Student: The target is Ribonuclease P protein component 1 from a Euryarchaeota archaeon.

Target sequence: MSDSIHMPFLARTLTVRSSTDSQLVGLSGTVVDETRRTIALDVGGKTKKLAKNVIDFTLDNEGEIIQGAMVCQRPEDRIHRNYRRN

Starting minibinder: GAARLRRIARRIARRFDAEIINQHPFELRGRTYLIFFFKARGADDDDDDPPAQLLFDVDEGRLVVAARPLGRIYAAEVRRLLRQQ

The predicted pose of the binder on its target:
Amino acid sequence: MSDSIHMPFLARTLTVRSSTDSQLVGLSGTVVDETRRTIALDVGGKTKKLAKNVIDFTLDNEGEIIQGAMVCQRPEDRIHRNYRRN
Amino acid sequence: GAARLRRIARRIARRFDAEIINQHPFELRGRTYLIFFFKARGADDDDDDPPAQLLFDVDEGRLVVAARPLGRIYAAEVRRLLRQQ
Repeated sequence: MSDSIHMPFLARTLTVRSSTDSQLVGLSGTVVDETRRTIALDVGGKTKKLAKNVIDFTLDNEGEIIQGAMVCQRPEDRIHRNYRRN
Repeated sequence: GAARLRRIARRIARRFDAEIINQHPFELRGRTYLIFFFKARGADDDDDDPPAQLLFDVDEGRLVVAARPLGRIYAAEVRRLLRQQ
């Protein structure tokens, strides 16, 4: 649970659970790219790029909801534990 | 396993004049994975030009995902190297 945000998101199924853009809620796809501020999903063969800071999401349809605004880091930095105390 | 994949990653870095800036083994659902991040020499440190990412399944010794245009180029060479002994 607590280590989910420090693992790669790449290749996992992301499902948007809430968003400031209501059209994104329920969107689900395979993570094919990640940058500091975005995640790209493959949704039925089309690539959709999402801003991390506007979504809360789950990975692999599992229960922990990740707040996208809290993971706006380069993946190579986030996976390397860029937080101090948590 | 992982030693072979790390050798392949180093060959990729040398072949494409890149640096492995991070690598991270992790477990997910009982399987072991290894991700590498590559930065091409001379590349700017820009949020819009992140490093290439190669994700491997360590248990099967195969490439799962290659991210970014450079990652796709690396993947072709990775697949060639994986076919070799």

Every structure and binding outcome here comes from prediction, not measurement.

The first candidate carries p.Asn22Arg and p.Leu28His, both in the binder's first strand. Asn22 hydrogen-bonds to the backbone of target Glu76, and Leu28 rests against target Met7 and Arg12. Is it predicted to bind worse than the starting design?

Tutor: No, they are comparable, so the starting design remains the current lead. Arg22 keeps the hydrogen bond and also reaches target His80 and the backbone of Ile79. His28 gives up target Met7 and hydrogen-bonds to Asp60, which loses its salt bridge to binder Arg29. Gains and losses may cancel.

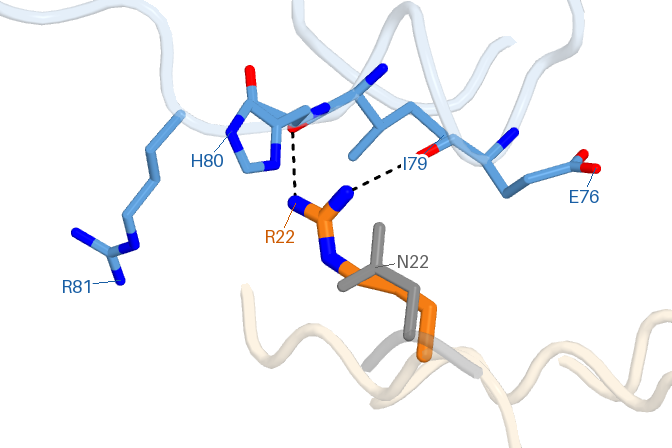
Close-up of p.Asn22Arg, with the old side chain gray, the new one orange, and target Glu76, Ile79, His80 and Arg81 blue. Throughout, dashed lines are the polar contacts of just the one model drawn; the text goes by what most predictions agree on, which may be fewer bonds.

Student: Next, p.Asn22Arg comes with p.Asp49Asn, at a loop position with no steady target contact. Is that a gain or a loss?

Tutor: A predicted gain, and it becomes the current lead. The long arginine again hydrogen-bonds to the backbone of target Glu76 and Ile79, and lies against Glu76 and His80. Asn49 still makes no steady contact. Arginine's reach is a plausible reason, but neither change is tested alone.

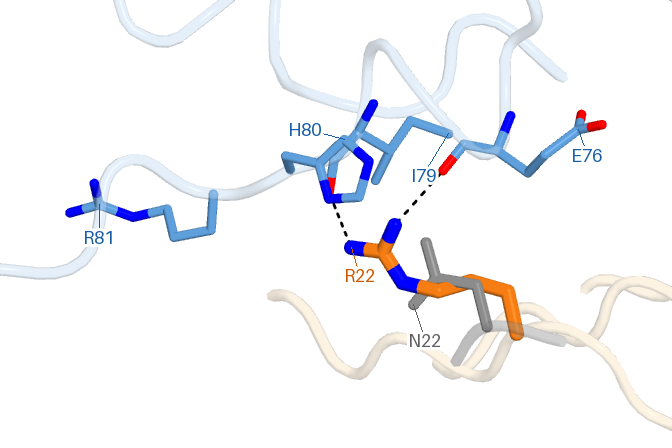
p.Asn22Arg beside target Glu76, Ile79, His80 and Arg81.

Student: Characterise p.Arg22Tyr with p.Arg29Lys. Arg22 makes those backbone bonds, while Arg29, in a loop, forms salt bridges with target Asp60 and Glu62.

Tutor: Predicted binding is severely impaired, and the binder has no reliable placement. Tyrosine is stiffer than arginine, and lysine keeps the charge but offers less hydrogen bonding. Either could be responsible.

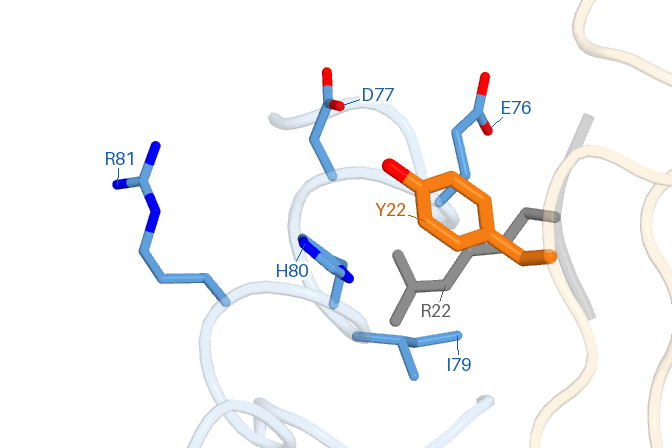
p.Arg22Tyr with target Glu76, Asp77, Ile79, His80 and Arg81.

Student: Is p.Asp46Trp with p.Ala67His bad news? Asp46, in a loop, only grazes target Arg74, and Ala67, in the fourth strand, sits against target Asp33.

Tutor: Yes, predicted binding suffers badly, and no convincing complex emerges. Histidine may not fit where alanine does, though a bulky tryptophan in the acidic loop could also be costly.

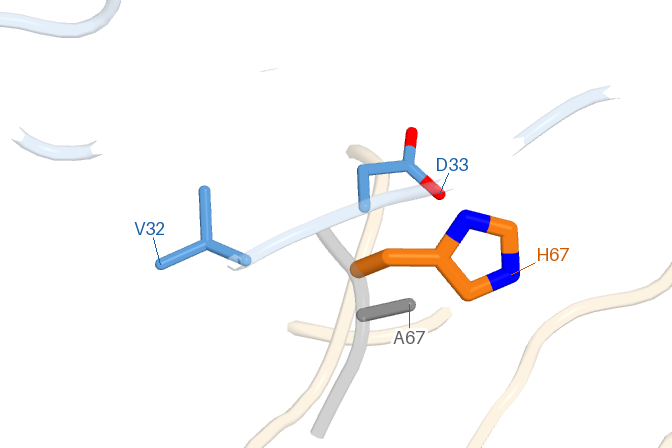
p.Ala67His near target Val32 and Asp33.

Student: What's the verdict on p.Gln53Leu with p.Arg68Glu? Gln53, in the third strand, hydrogen-bonds to target Asp33 and the backbone of Glu34. Arg68, in a loop, brushes target Val32 and Asp33.

Tutor: Unfavorable: much weaker predicted binding, with the docking left uncertain. Leucine's side chain cannot hydrogen-bond, and glutamate would bring negative charge toward target Asp33. Both probably suit this acidic patch poorly.

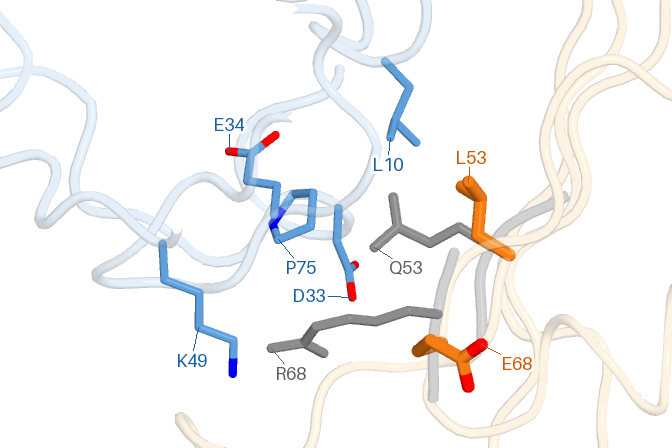
p.Gln53Leu and p.Arg68Glu with target Leu10, Asp33, Glu34, Lys49 and Pro75.

Student: Now p.Asp45Ser with p.Ala67Tyr. Asp45, in the acidic loop, lightly touches target Arg74, and Ala67 meets target Asp33. Is this worse than the current lead?

Tutor: Yes, far worse in the prediction, with no dependable binding mode. Both ring side chains at binder position 67 fare badly, which suggests tight space. However, each comes with the loss of a loop aspartate, another possible cause.

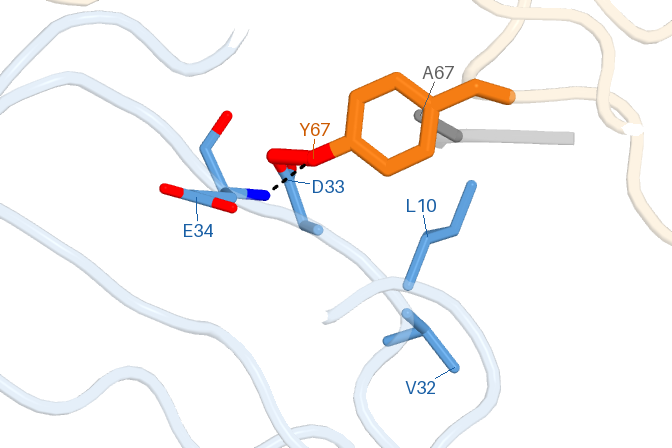
p.Ala67Tyr among target Leu10, Val32, Asp33 and Glu34.

Student: Do you see a gain or a loss from p.Phe26Met with p.Leu28Phe? In the first strand, Phe26 covers target Met7 and Pro8, and Leu28 leans on target Arg12.

Tutor: Seemingly a large loss, as the prediction cannot settle on a complex. All these side chains are hydrophobic, so shape may be the issue: a flat ring is removed at one position and added at the other.

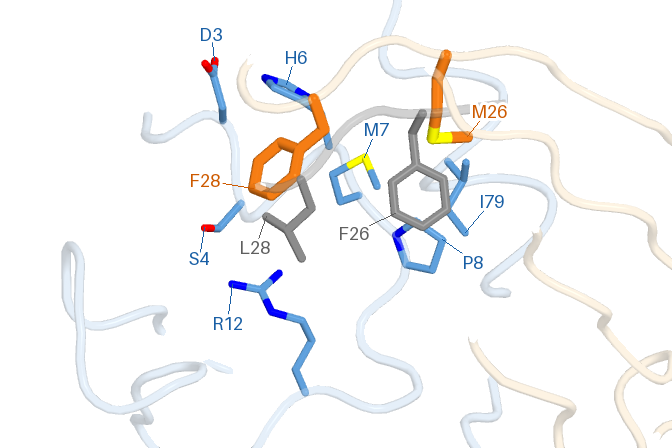
p.Phe26Met and p.Leu28Phe near target Met7, Pro8, Arg12 and Ile79.

Student: How would you characterise p.Leu28Phe with p.Phe37Asp? Leu28 touches target Arg12, and Phe37, in the second strand, nestles against target Pro75, Glu76 and Ile79.

Tutor: Greatly impaired predicted binding, with no trustworthy pose. Aspartate would replace a nonpolar surface with negative charge beside target Glu76, a likely mismatch. Phe28 may contribute too, since both candidates carrying it do poorly.

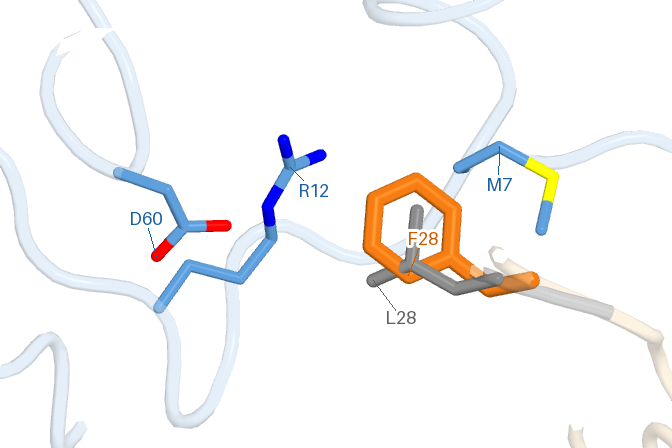
p.Leu28Phe with target Met7, Arg12 and Asp60.

Student: Is p.Phe26Tyr with p.Lys39Arg bad news? Phe26 lies over target Met7 and Pro8, while Lys39, in the second strand, has no steady target contact.

Tutor: No, good news: predicted binding rises, and this becomes the current lead. Tyr26 preserves the ring's contacts, and Arg39 has no steady partner. Elsewhere, binder Asp47 gains a salt bridge and a backbone hydrogen bond with target Arg36, and binder Asp48 pairs with target Arg37, although binder Gln53 loses its hydrogen bonds. The better-engaged loop may help, but neither changed residue's contacts explain the gain.

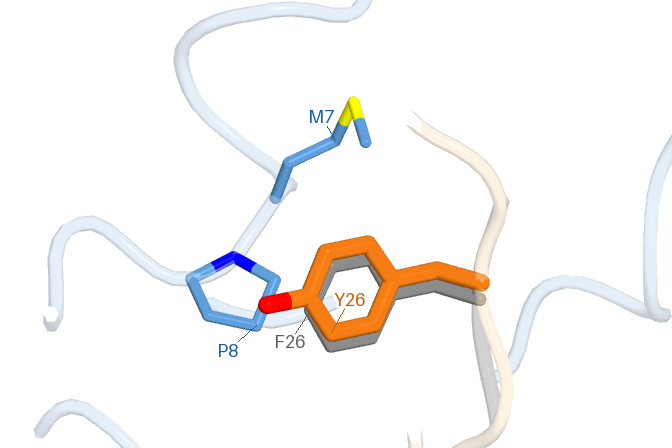
p.Phe26Tyr against target Met7 and Pro8.

Student: What's the verdict on p.Glu27Asn with p.Phe37Leu? Glu27, in the first strand, skims target Met7, and Phe37 contacts target Pro75, Glu76 and Ile79.

Tutor: Unfavorable: weaker predicted binding. Asn27 stays as marginal as the glutamate. Leu37 keeps target Pro75 and Glu76 but loses Ile79, and the acidic loop sheds its newly gained backbone bond and its Asp48 salt bridge. Leucine may be too small to span this patch.

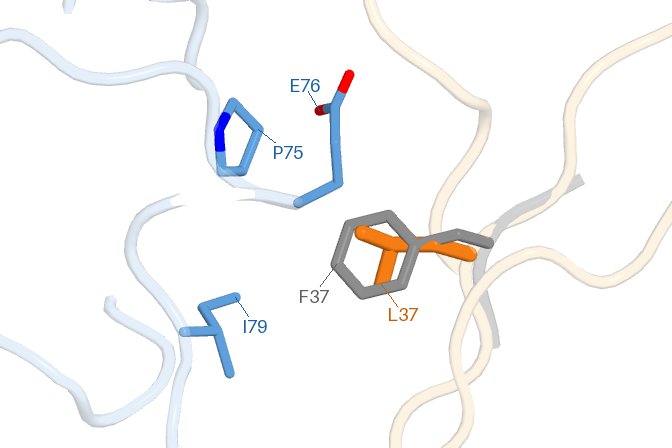
p.Phe37Leu beside target Pro75, Glu76 and Ile79.

Student: Take p.Arg22Met with p.Glu27Asp. Arg22 hydrogen-bonds to the backbone of target Glu76 and Ile79, and Glu27 just reaches target Met7. Is that worse than the current lead?

Tutor: No, they are predicted to be comparable, and the current lead stays. Met22 lies along the same target residues without hydrogen-bonding, and Asp27 remains peripheral. A long, flexible side chain may therefore matter more at binder position 22 than a positive charge.

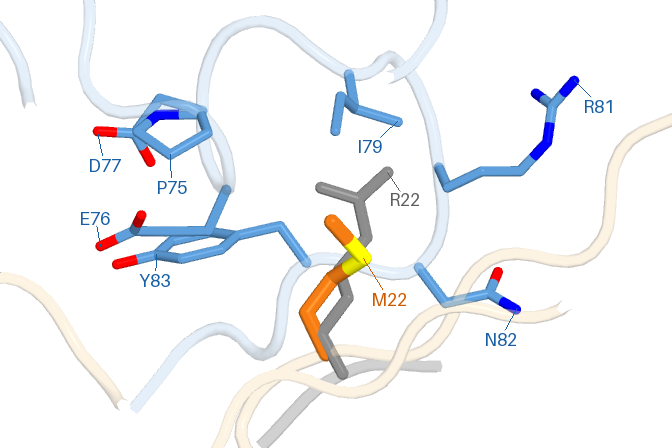
p.Arg22Met near target Glu76, Ile79, Arg81 and Tyr83.

Student: Would p.Arg22Leu with p.Tyr26Asp be a gain or a loss? Arg22 bonds to that same target backbone, and Tyr26 covers target Met7 and Pro8.

Tutor: A large predicted loss. Leu22 touches only target Ile79. Asp26 keeps target Pro8 and forms a salt bridge with Arg12, but target Met7 loses contact with both it and binder Leu28. The new ion pair apparently cannot make up for the lost nonpolar contact and backbone bonds.

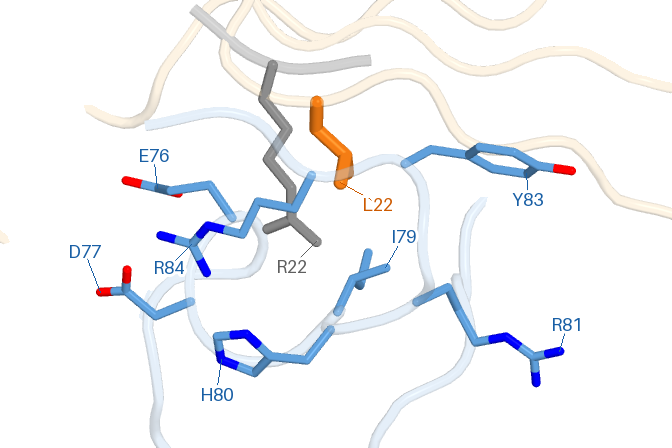
p.Arg22Leu near target Glu76, Ile79, His80 and Arg81.

Student: Characterise p.Pro51Asp with p.Ala76Pro. Pro51, in the third strand, rests against target Glu76. The binder's Ala76, in its second helix, has no steady target contact.

Tutor: Improved predicted binding, making this the current lead. That is surprising, because Asp51 sits near the like charge of target Glu76, and binder Pro76 makes no steady contact. Binder Ile21 and Arg22 now press against target Glu76, and binder Gln53 regains its bond to the backbone of target Glu34, though some other polar contacts disappear. Removing the strand's proline may let the sheet settle differently.

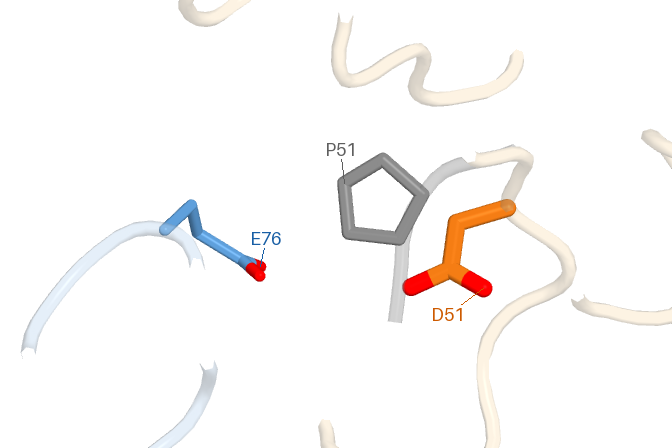
p.Pro51Asp next to target Glu76.

Student: Is p.Asp51Pro with p.Ile73Arg bad news? Asp51 is close to target Glu76, and Ile73, in the second helix, has no steady target contact.

Tutor: Yes, predicted binding suffers. Pro51 touches target Glu76 again, but binder Ile21 loses that contact and binder Gln53 loses its bond to target Glu34. Arg73 finds no steady partner. This fits a cost from proline, although the helix change could also matter.

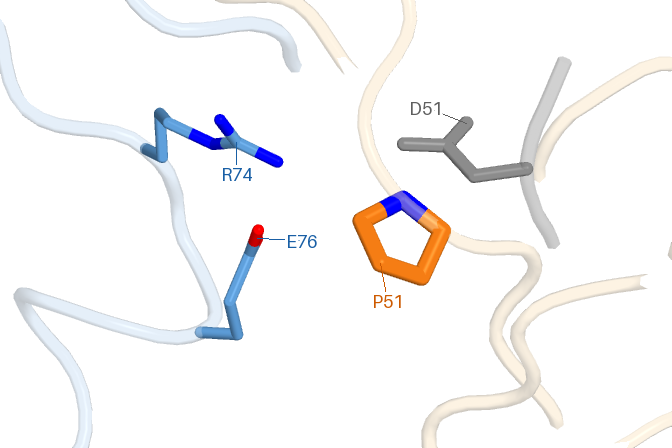
p.Asp51Pro with target Arg74 and Glu76.

Student: And the verdict on p.Asp51Pro with p.Phe56Leu? Asp51 neighbors target Glu76, while Phe56, also in the third strand, has no steady target contact.

Tutor: Unfavorable: weaker predicted binding. Leu56 makes no steady contact, and as Pro51 returns to target Glu76, binder Ile21 again leaves it. Seeing this with different partner changes strengthens the case for aspartate over proline, without isolating it.

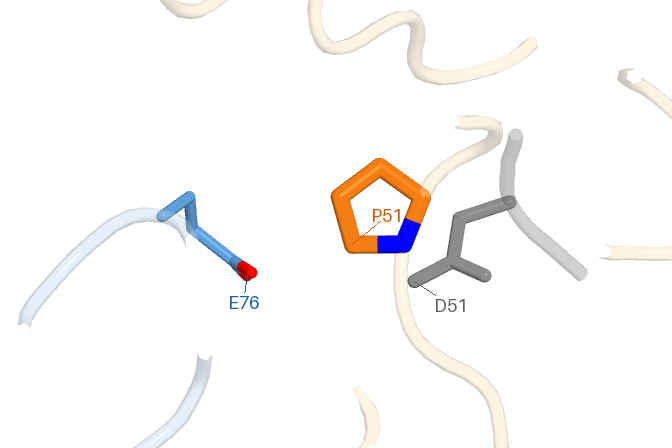
p.Asp51Pro alongside target Glu76.

Student: Next come p.Tyr26Lys and p.Phe37Ala. Tyr26 meets target Met7 and Pro8, and Phe37 meets target Pro75, Glu76 and Ile79. Is this worse than the current lead?

Tutor: Yes, predicted to be far worse, with no credible docked arrangement. Losing both rings probably strips away much of the nonpolar interface, since lysine is charged and alanine is tiny.

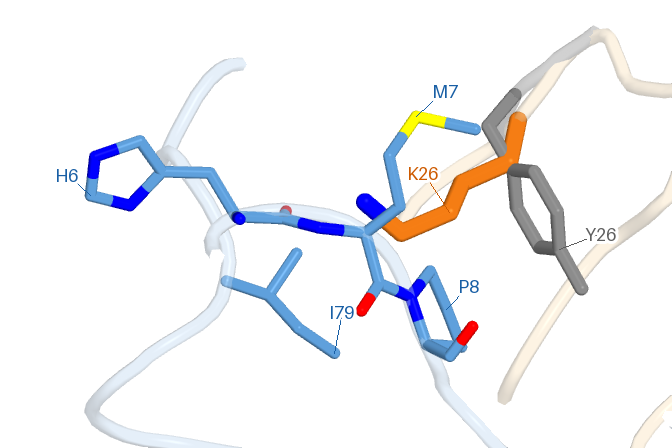
p.Tyr26Lys, overlaid on the current lead's pose, with target His6, Met7, Pro8 and Ile79.

Student: Is p.Tyr26Trp with p.Asp47Ala a gain or a loss? Tyr26 lies on target Met7 and Pro8, and Asp47, in the acidic loop, forms salt bridges with target Arg36, Arg37 and Arg74.

Tutor: Seemingly a large loss in predicted binding. Trp26 keeps the same contacts, whereas Ala47 merely grazes target Arg74. Binder Asp48 takes over at target Arg36, but binder Asp45 loses its bridge to target Arg74. Removing a charge from among these arginines is the likelier cause, though tryptophan's bulk cannot be ruled out.

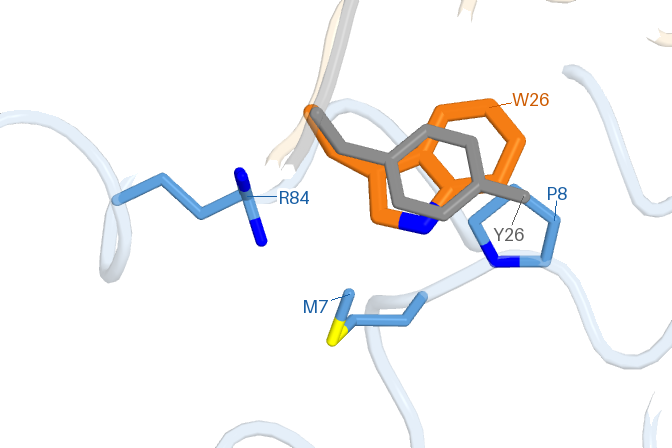
p.Tyr26Trp with target Met7, Pro8 and Arg84.

Student: Characterise p.Leu28Val with p.Leu55Ile. Leu28 contacts target Met7 and Arg12, and Leu55, in the third strand, contacts target Leu10.

Tutor: Sharply impaired predicted binding, with the binder's position unresolved. Both replacements branch closer to the backbone than leucine, and valine is shorter, so these modest-looking changes may spoil a close fit.

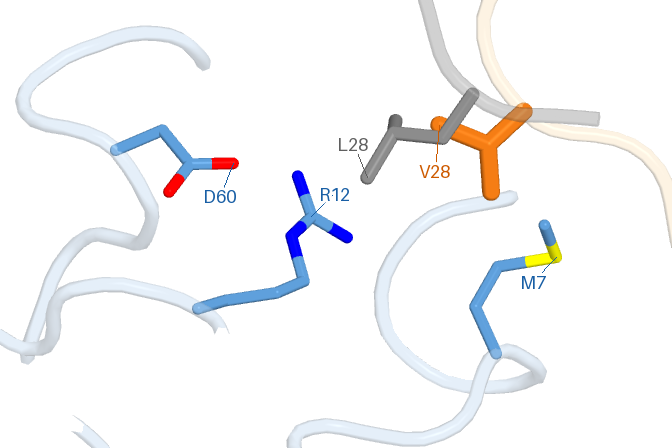
p.Leu28Val near target Met7, Arg12 and Asp60.

Student: Which design comes out best overall?

Tutor: The one carrying p.Asn22Arg, p.Phe26Tyr, p.Lys39Arg, p.Asp49Asn, p.Pro51Asp and p.Ala76Pro. It is predicted to bind far better than the starting design, with a confidently modelled interface.

Final sequence: GAARLRRIARRIARRFDAEIIRQHPYELRGRTYLIFFFRARGADDDDDNPDAQLLFDVDEGRLVVAARPLGRIYAPEVRRLLRQQ

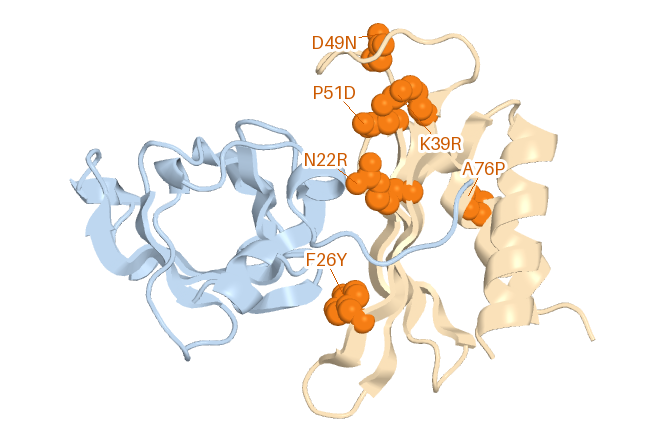
The final complex, with the target pale blue, the binder pale orange, and side chains that differ from the start as orange spheres.

Student: So what does this target want from a binder?

Tutor: The predictions favor a well-fitted hydrophobic sheet with charged loops, although paired changes make each position's role an inference. On the sheet, they favor tyrosine or phenylalanine at binder position 26 over target Met7 and Pro8, and phenylalanine at 37 against target Pro75, Glu76 and Ile79. Leucine suits 28, beside target Met7 and Arg12, and 55, against target Leu10. Position 22 seems to want a long, flexible side chain near target Glu76, either arginine or methionine, and aspartate fares better than proline at 51.

Among polar contacts, they favor binder Asp47 facing target Arg36, Arg37 and Arg74, binder Arg29 facing target Asp60 and Glu62, and binder Gln53 and Arg68 near target Asp33 and Glu34.

They argue against small or charged replacements for the rings at binder positions 26 and 37, bulk in place of Ala67, phenylalanine or valine at 28, removing the charge at 47, and acid at 68. Even a swap between similar hydrophobic residues may be costly here.